# Minibinder design against a Chlorobiaceae protein-tyrosine-phosphatase

The target is a protein-tyrosine-phosphatase from Chlorobiaceae.

Target sequence: MKHALLFVCYENICRSPMAEGIFSRLVAEGMSHDLFTVASAGTVCSQKGEPPDSRAVSTALAHGIDISAQRARCIHDMEIDRFTKIFVMDVDNYHDVIRYGNSMSESLPVTMVADYLADSAVDTIEDPYYGTTDDFMSVYYLLSEALGNIYKELSP

Starting minibinder: MSELEEKILSEIIRAARFLRQKAERIVKNYQRAVREALARGGENVLEELREAKRNYEKGLAEFEEIEKRTFEELAERIEAAIEKAEREAQ

Here is the predicted structure of the unmutated complex.
Amino acid sequence: MKHALLFVCYENICRSPMAEGIFSRLVAEGMSHDLFTVASAGTVCSQKGEPPDSRAVSTALAHGIDISAQRARCIHDMEIDRFTKIFVMDVDNYHDVIRYGNSMSESLPVTMVADYLADSAVDTIEDPYYGTTDDFMSVYYLLSEALGNIYKELSP
Amino acid sequence: MSELEEKILSEIIRAARFLRQKAERIVKNYQRAVREALARGGENVLEELREAKRNYEKGLAEFEEIEKRTFEELAERIEAAIEKAEREAQ
Repeated sequence: MKHALLFVCYENICRSPMAEGIFSRLVAEGMSHDLFTVASAGTVCSQKGEPPDSRAVSTALAHGIDISAQRARCIHDMEIDRFTKIFVMDVDNYHDVIRYGNSMSESLPVTMVADYLADSAVDTIEDPYYGTTDDFMSVYYLLSEALGNIYKELSP
Repeated sequence: MSELEEKILSEIIRAARFLRQKAERIVKNYQRAVREALARGGENVLEELREAKRNYEKGLAEFEEIEKRTFEELAERIEAAIEKAEREAQ
């Protein structure tokens, strides 16, 4: 049984590249490549082909995760119905993906990453793009917690 | 031109979504503080409500600065997109 996971944010340059990197490390540490494939994408194609935001790259690298080789993709350019779980960062991402699935007559398996956080008062992974270095660090921390919990749930 | 339009629209939408998220956080924090103060009750409830209101007002003041900076940065990013398109068109 193999899980095909897609992490989705707006442009695939800040939040979802870090999520892909974090989960890929969890997969490697758990020697679970037979159980998971991991990808990330944006709900828009405006950054297609670009590397992640340099602030996201620096933040992930400070925790030993190198995402610099990733290149932005968008959900419109992939076979999104092949993914068994689609994790979105905020409610705007959620509605964008649901709308896209409806346009394809598909019921996509969409879940909020924040649902895997212990503190129910935190219900979103906020977009750090117009934020500060602290906002990028906060995103990393929240993703690390949530994705660790996702990994535990989906691992035997 | 189509590519330039897509980039400009994506920046506008992203800035608007960012500001909405920040404003929603301020309102949610205020609502939670009020709800918790009323649930605790007791002799300090009025002072706790005043503190919640003060924190909300501080959040609004901080939001004004965030909004100003965000619109300034949006303008810079739009200008950069235009300049790139001009270089590519020669």

Every statement about binding rests on a prediction of the interface, so structures and outcomes alike are computed rather than measured.

## Both helices at the target's Y129 and Y130

The first mutant is R14->L/F18->V/R25->Y/R69->Y, and it comes out behind the starting design in the prediction. On helix 1 of the binder, R14 lies against the target's Y10, Y129 and Y130 and forms salt bridges with its E11 and D127. Leucine keeps the aromatic contacts but cannot pair with the acids. Binder V18 still reaches target Y130 but loses G131, and binder Y25 gives up a salt bridge to target E126. On helix 2, Y69 gains a contact with target Y130. The lost charge pairs may outweigh that gain.

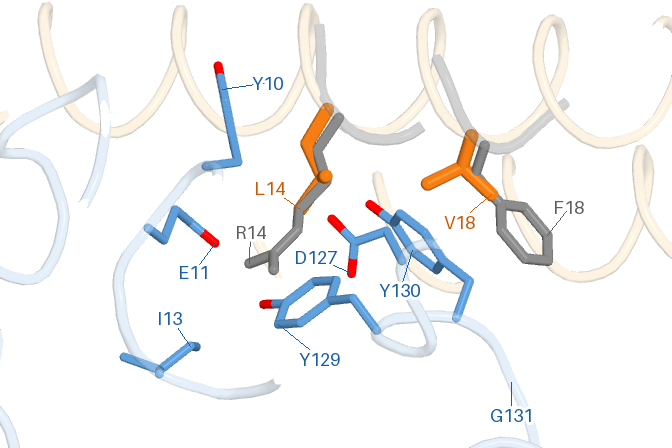
R14->L and F18->V near target Y10, E11, D127, Y129 and Y130, with old side chains in gray, new ones in orange and target residues in blue. Here and below, any dashes link polar atoms that lie close in one sampled model; the text goes by what most predictions agree on, which may be fewer bonds.

R77->M leaves the modelled interface about as good as it was. The helix 2 arginine donates a hydrogen bond to target Y129 but sits near the like charge of target R55. Methionine removes both and still rests on target Y129 and Y130, so the loss and the relief may cancel. The starting design remains the best design so far.

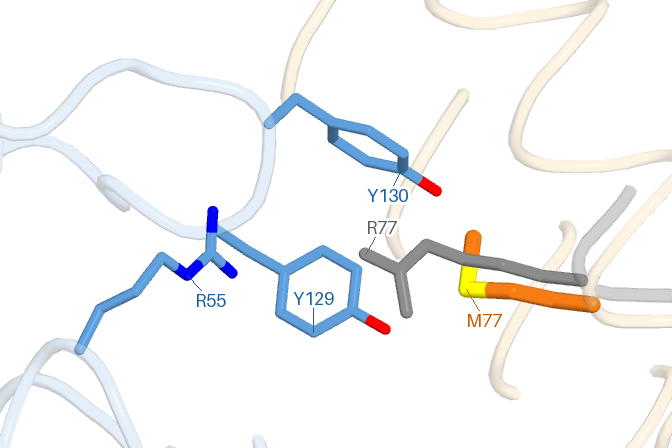
R77->M with target R55, Y129 and Y130.

With R14->K/F18->L/K22->R/R77->L, the modelled interface deteriorates sharply. Every charge on helix 1 is preserved, yet the binder can no longer be placed reliably, leaving no new contacts to interpret. Three of the replaced residues touch target Y130, so the shape of that surface may matter as well as its charge.

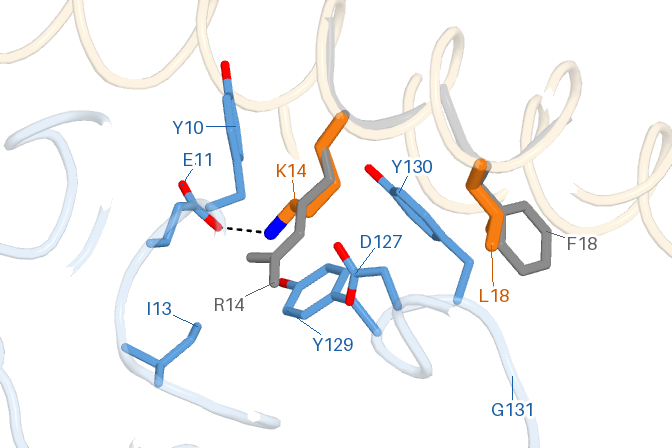
R14->K and F18->L near target Y10, E11, D127, Y130 and G131.

## Helix 1 along the target's Y10 and S46

I13->D/R17->M/F18->M/E73->L is expected to be a much weaker binder. In the starting design, I13 and R17 lie against target Y10, R17 pairs with target D92 and D96, and F18 and E73 touch target Y130. The mutant has no dependable docked structure. Removing a positive charge and adding a negative one beside an acidic patch is a plausible cause, though no mutation can be singled out.

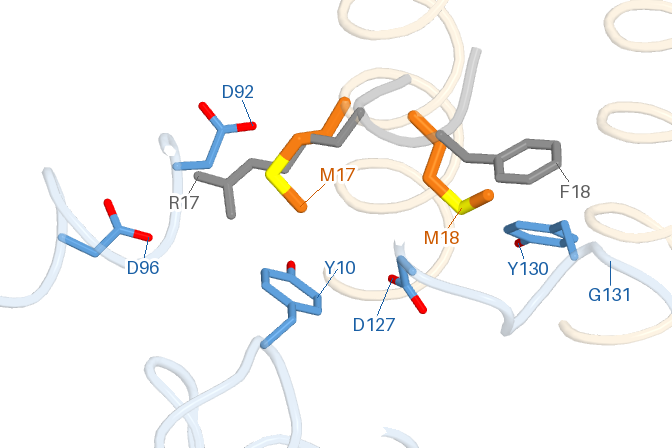
R17->M and F18->M near target Y10, D92, D96 and Y130.

The single mutation S10->N makes no real difference to the prediction and is not kept. Serine hydrogen-bonds to target E11 and S46, and a backbone hydrogen bond links it to target Y10. The longer asparagine loses the bond to E11, adds one to Y10 and fits against Y10, V44 and S46. This looks like an even exchange.

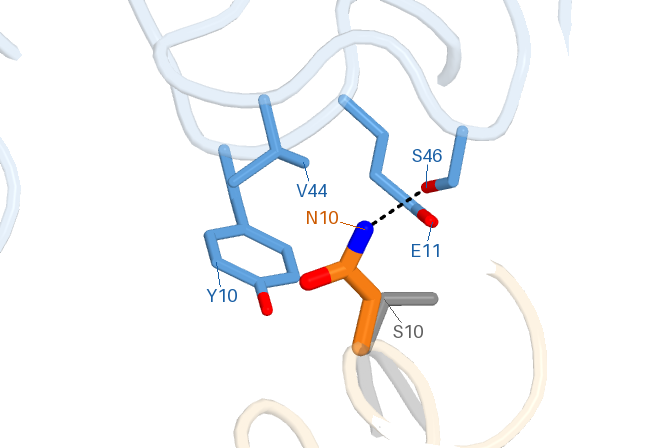
S10->N with target Y10, E11, V44 and S46.

For S10->D/I13->V/R20->W/R32->M, the prediction is again level with the starting design. Binder D10 keeps the bonds to target Y10 and S46, and the smaller V13 still touches target Y10. Binder W20 loses arginine's salt bridge to target D92, while M32 replaces a residue that only grazes target A121. The R20 bridge seems dispensable here, perhaps because binder Q21 now hydrogen-bonds to the same aspartate.

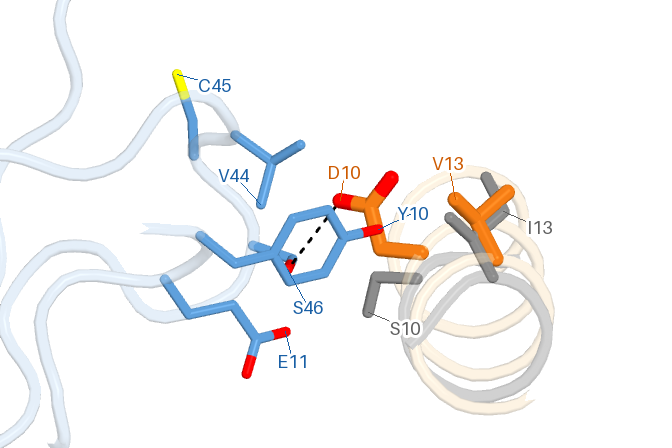
S10->D and I13->V near target Y10, E11, V44 and S46.

S10->Y/R14->K/Q21->K/R77->W is expected to be a weaker binder. The new tyrosine covers target Y10, V44 and S46 but lacks serine's side-chain hydrogen bonds. Binder K14 pairs with target E11 and no longer with D127. Binder K21 trades a hydrogen bond to the backbone of target D127 for salt bridges to D90 and D92, near the like charge of target R15. Binder W77 hardly reaches target Y129. Losing both links to D127 and the hold on Y129 may cost more than the new bridges return.

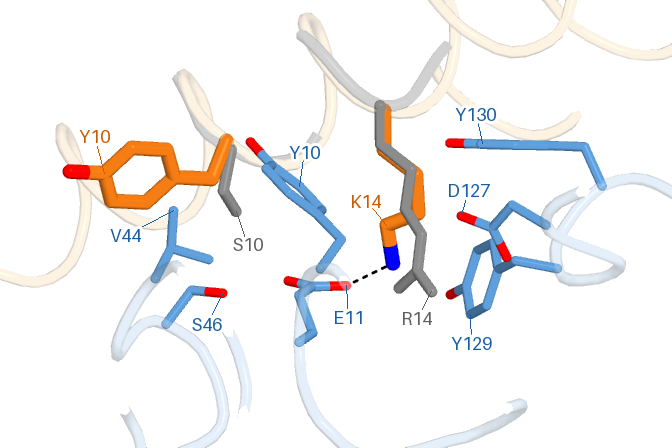
R14->K and S10->Y near target Y10, E11, V44, S46, D127 and Y129.

## The faces around the target's Y130 and D127

E73->L comes out neither ahead nor behind in the prediction. Glutamate and leucine both rest on target Y130 from helix 2, which suggests that this contact needs no charge. Binder K84 gains a salt bridge to target E50 without evident benefit, and the mutation is not carried forward.

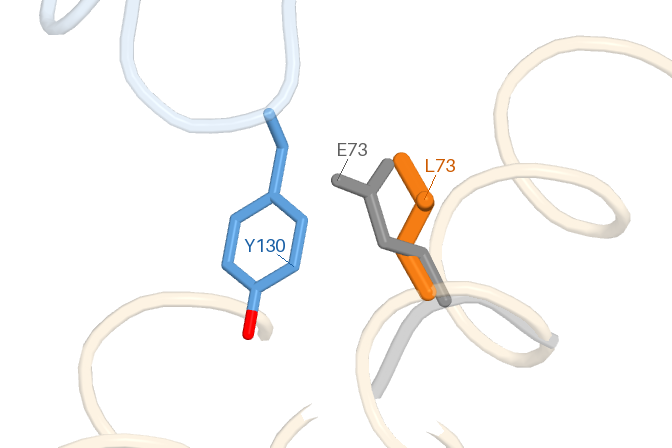
E73->L beside target Y130.

The mutant R14->Y/K22->I/R25->Q/R69->L falls far behind in the prediction. No trustworthy complex emerges, but the old contacts suggest why. Binder R14, K22 and R25 supply salt bridges to target E11, D127, E126 and D135, and none of their replacements is charged. Binder R69 only brushes target T132, making it a less likely cause.

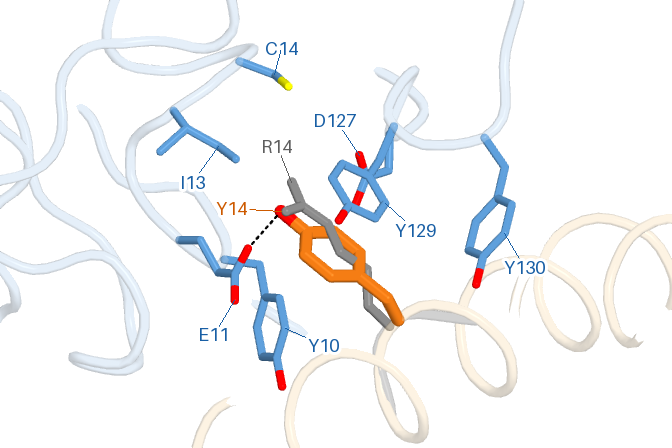
R14->Y near target Y10, E11, D127, Y129 and Y130.

The modelled interface also deteriorates severely with R14->I/R17->I/Q21->H/R77->Y, and the binder's position becomes uncertain. Isoleucines cannot replace the arginines' bridges to target E11, D127, D92 and D96. Binder Q21's bond to the target D127 backbone and R77's bond to target Y129 are put at risk too, so the damage may be shared.

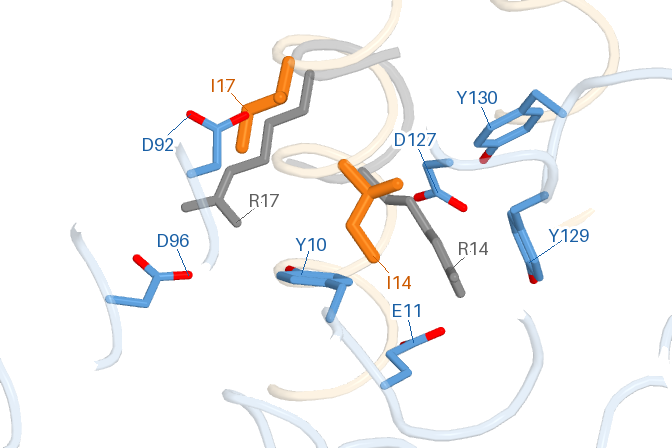
R14->I and R17->I laid onto the earlier design's pose, near target Y10, E11, D92, D96 and D127.

I13->R/R14->E/K28->M/E73->I comes out behind the starting design in the prediction. Binder E14 still lies among the target's tyrosines, but now brings a negative charge close to target D127, where repulsion is likely. Binder R13 mostly loses contact with target Y10, and M28 gives up the bridge to target D123. Binder I73 keeps touching target Y130. Elsewhere, binder R17 loses its bridge to target D96.

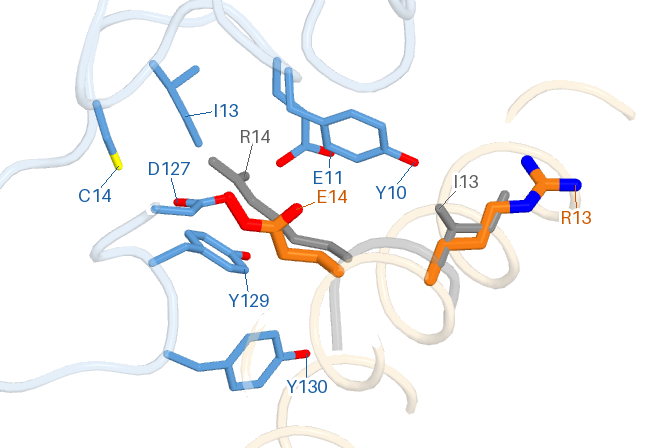
R14->E and I13->R near target Y10, E11, D127, Y129 and Y130.

With S10->N/R14->H/F18->A/R69->Q, the modelled interface improves, and this becomes the best design so far. Binder H14 lies against target Y10, Y129 and Y130 and hydrogen-bonds to target E11 and D127. Its compact polar ring may satisfy both acids while avoiding arginine's closeness to the positive target R15. Binder N10 keeps the backbone bond to target Y10 and touches V44, while A18 and Q69 make little or no contact. Since S10->N alone is neutral, histidine is an appealing explanation, but no mutant isolates it.

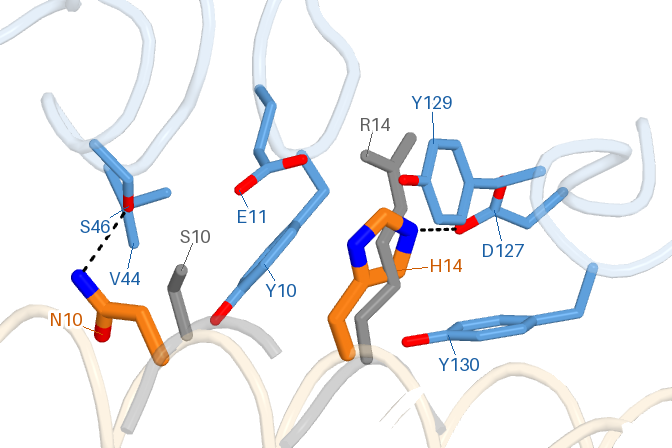
R14->H and S10->N near target Y10, E11, V44, D127, Y129 and Y130.

## The target's Q47 and Y129 at the rim

Added to that design, E11->Y is expected to give a stronger binder. The binder's glutamate has by now lost its contacts with target Y129 and sits near the target's own E11, acid beside acid. Tyrosine removes that like-charge pair and hydrogen-bonds to target Q47, while binder H14 gains close contact with target E11. The gain belongs to this one mutation, probably through relieved repulsion, the new bond or both. It joins the best design so far.

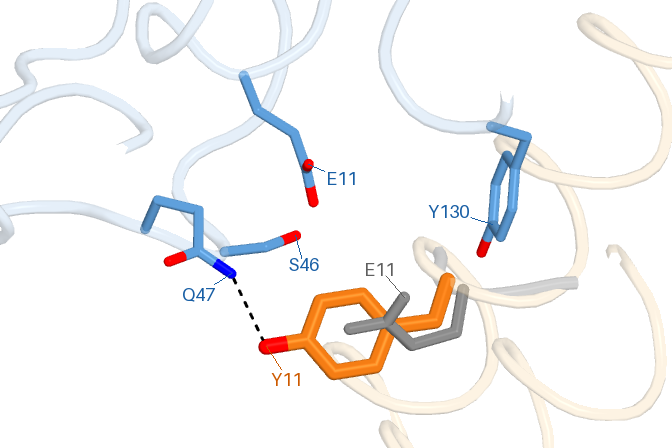
Binder E11->Y with target E11, S46, Q47 and Y130.

Y11->F/L60->K/E73->D/E76->K draws level with the best design so far in the prediction and is set aside. Without a hydroxyl, binder F11 cannot bond to target Q47 and only skims the nearby residues. Binder D73 still meets target Y130, and positions 60 and 76 make no lasting contact before or after. This hints that removing the acid at binder position 11 matters more than the bond to Q47.

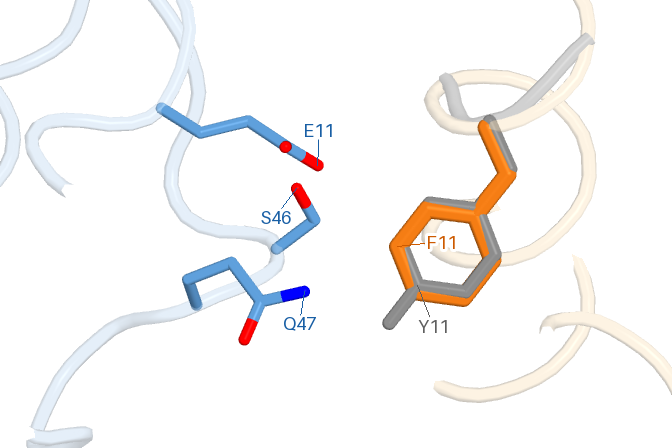
Binder Y11->F with target E11, S46 and Q47.

Predicted binding is likewise essentially unchanged by N10->Q/Y11->F/R50->K/R87->K, which is not kept. Binder N10 hydrogen-bonds to target S46 in the best design so far. Glutamine bonds to that residue's backbone instead and preserves the contacts with target Y10 and V44. Binder F11 again loses the bond to target Q47, this time resting on S46. Positions 50 and 87 on helix 2 stay clear of the target.

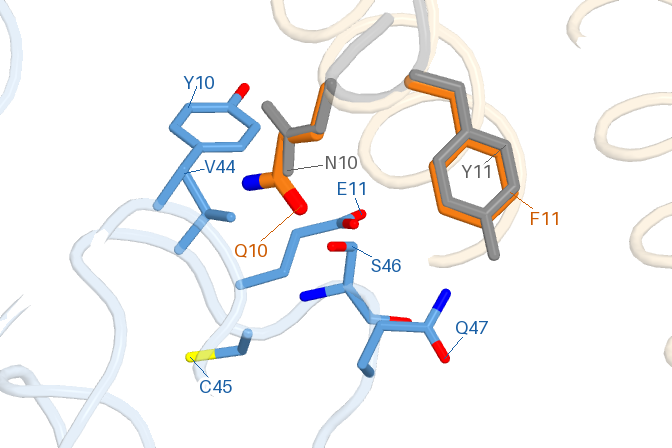
N10->Q and Y11->F near target Y10, V44, S46 and Q47.

R77->F, on its own, makes the modelled interface deteriorate drastically. In this background, binder R77 forms a salt bridge with target E11 as well as touching and hydrogen-bonding to target Y129. Phenylalanine holds no stable contact, and binder Y11 and H14 lose their bond to target Q47 and packing on target E11, respectively. Methionine is tolerated here in the starting design, where R14 bridges to target E11. R77 may have inherited that role, or a rigid ring may simply fit worse than a flexible chain.

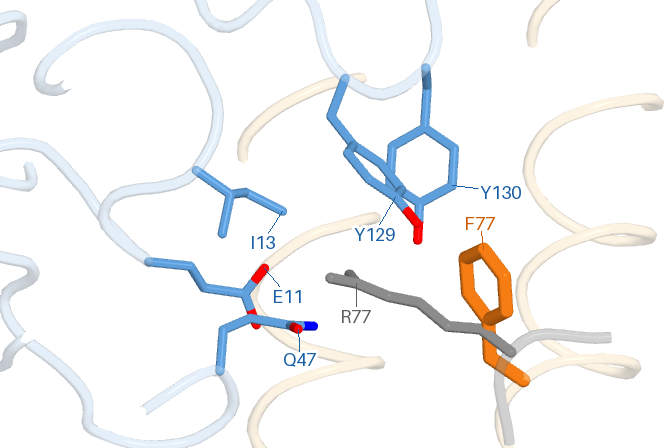
R77->F near target E11, Q47, Y129 and Y130.

## The whole interface

The best design overall carries S10->N/E11->Y/R14->H/F18->A/R69->Q. It comes out far ahead of the starting design in the prediction, with a confidently modelled interface.

Final sequence: MSELEEKILNYIIHAARALRQKAERIVKNYQRAVREALARGGENVLEELREAKRNYEKGLAEFEEIEKQTFEELAERIEAAIEKAEREAQ

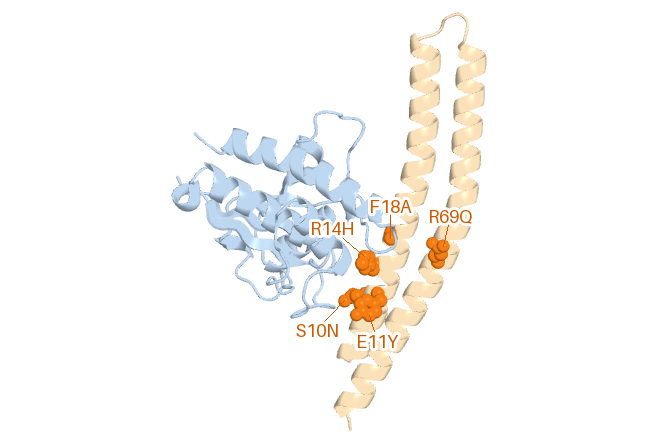
The final complex, with the target in pale blue, the binder in pale orange and the side chains that differ from the start as orange spheres.

The predictions favor a helix that rests on the target's loop tyrosines Y10, Y129 and Y130 while supplying partners for the surrounding acids. Binder position 14 is central and does best with a side chain that engages both target E11 and D127, as histidine and arginine do. Every mutant with leucine, isoleucine, tyrosine, lysine or glutamate there falls behind, though always alongside other mutations.

Nearby, the predictions favor an uncharged aromatic at binder position 11, and accept serine, asparagine, glutamine or aspartate at 10 and isoleucine or valine at 13. On helix 2, they favor keeping R77 against target E11 and Y129, while position 73 accepts acidic or aliphatic side chains.

The favored design also keeps binder R17, K22, R25 and K28 paired with target D96, D135, E126 and D123, although none is tested alone. The changes to avoid, as far as the predictions show, are an acid at binder position 11 or 14, phenylalanine at 77, and stripping several of these salt bridges at once.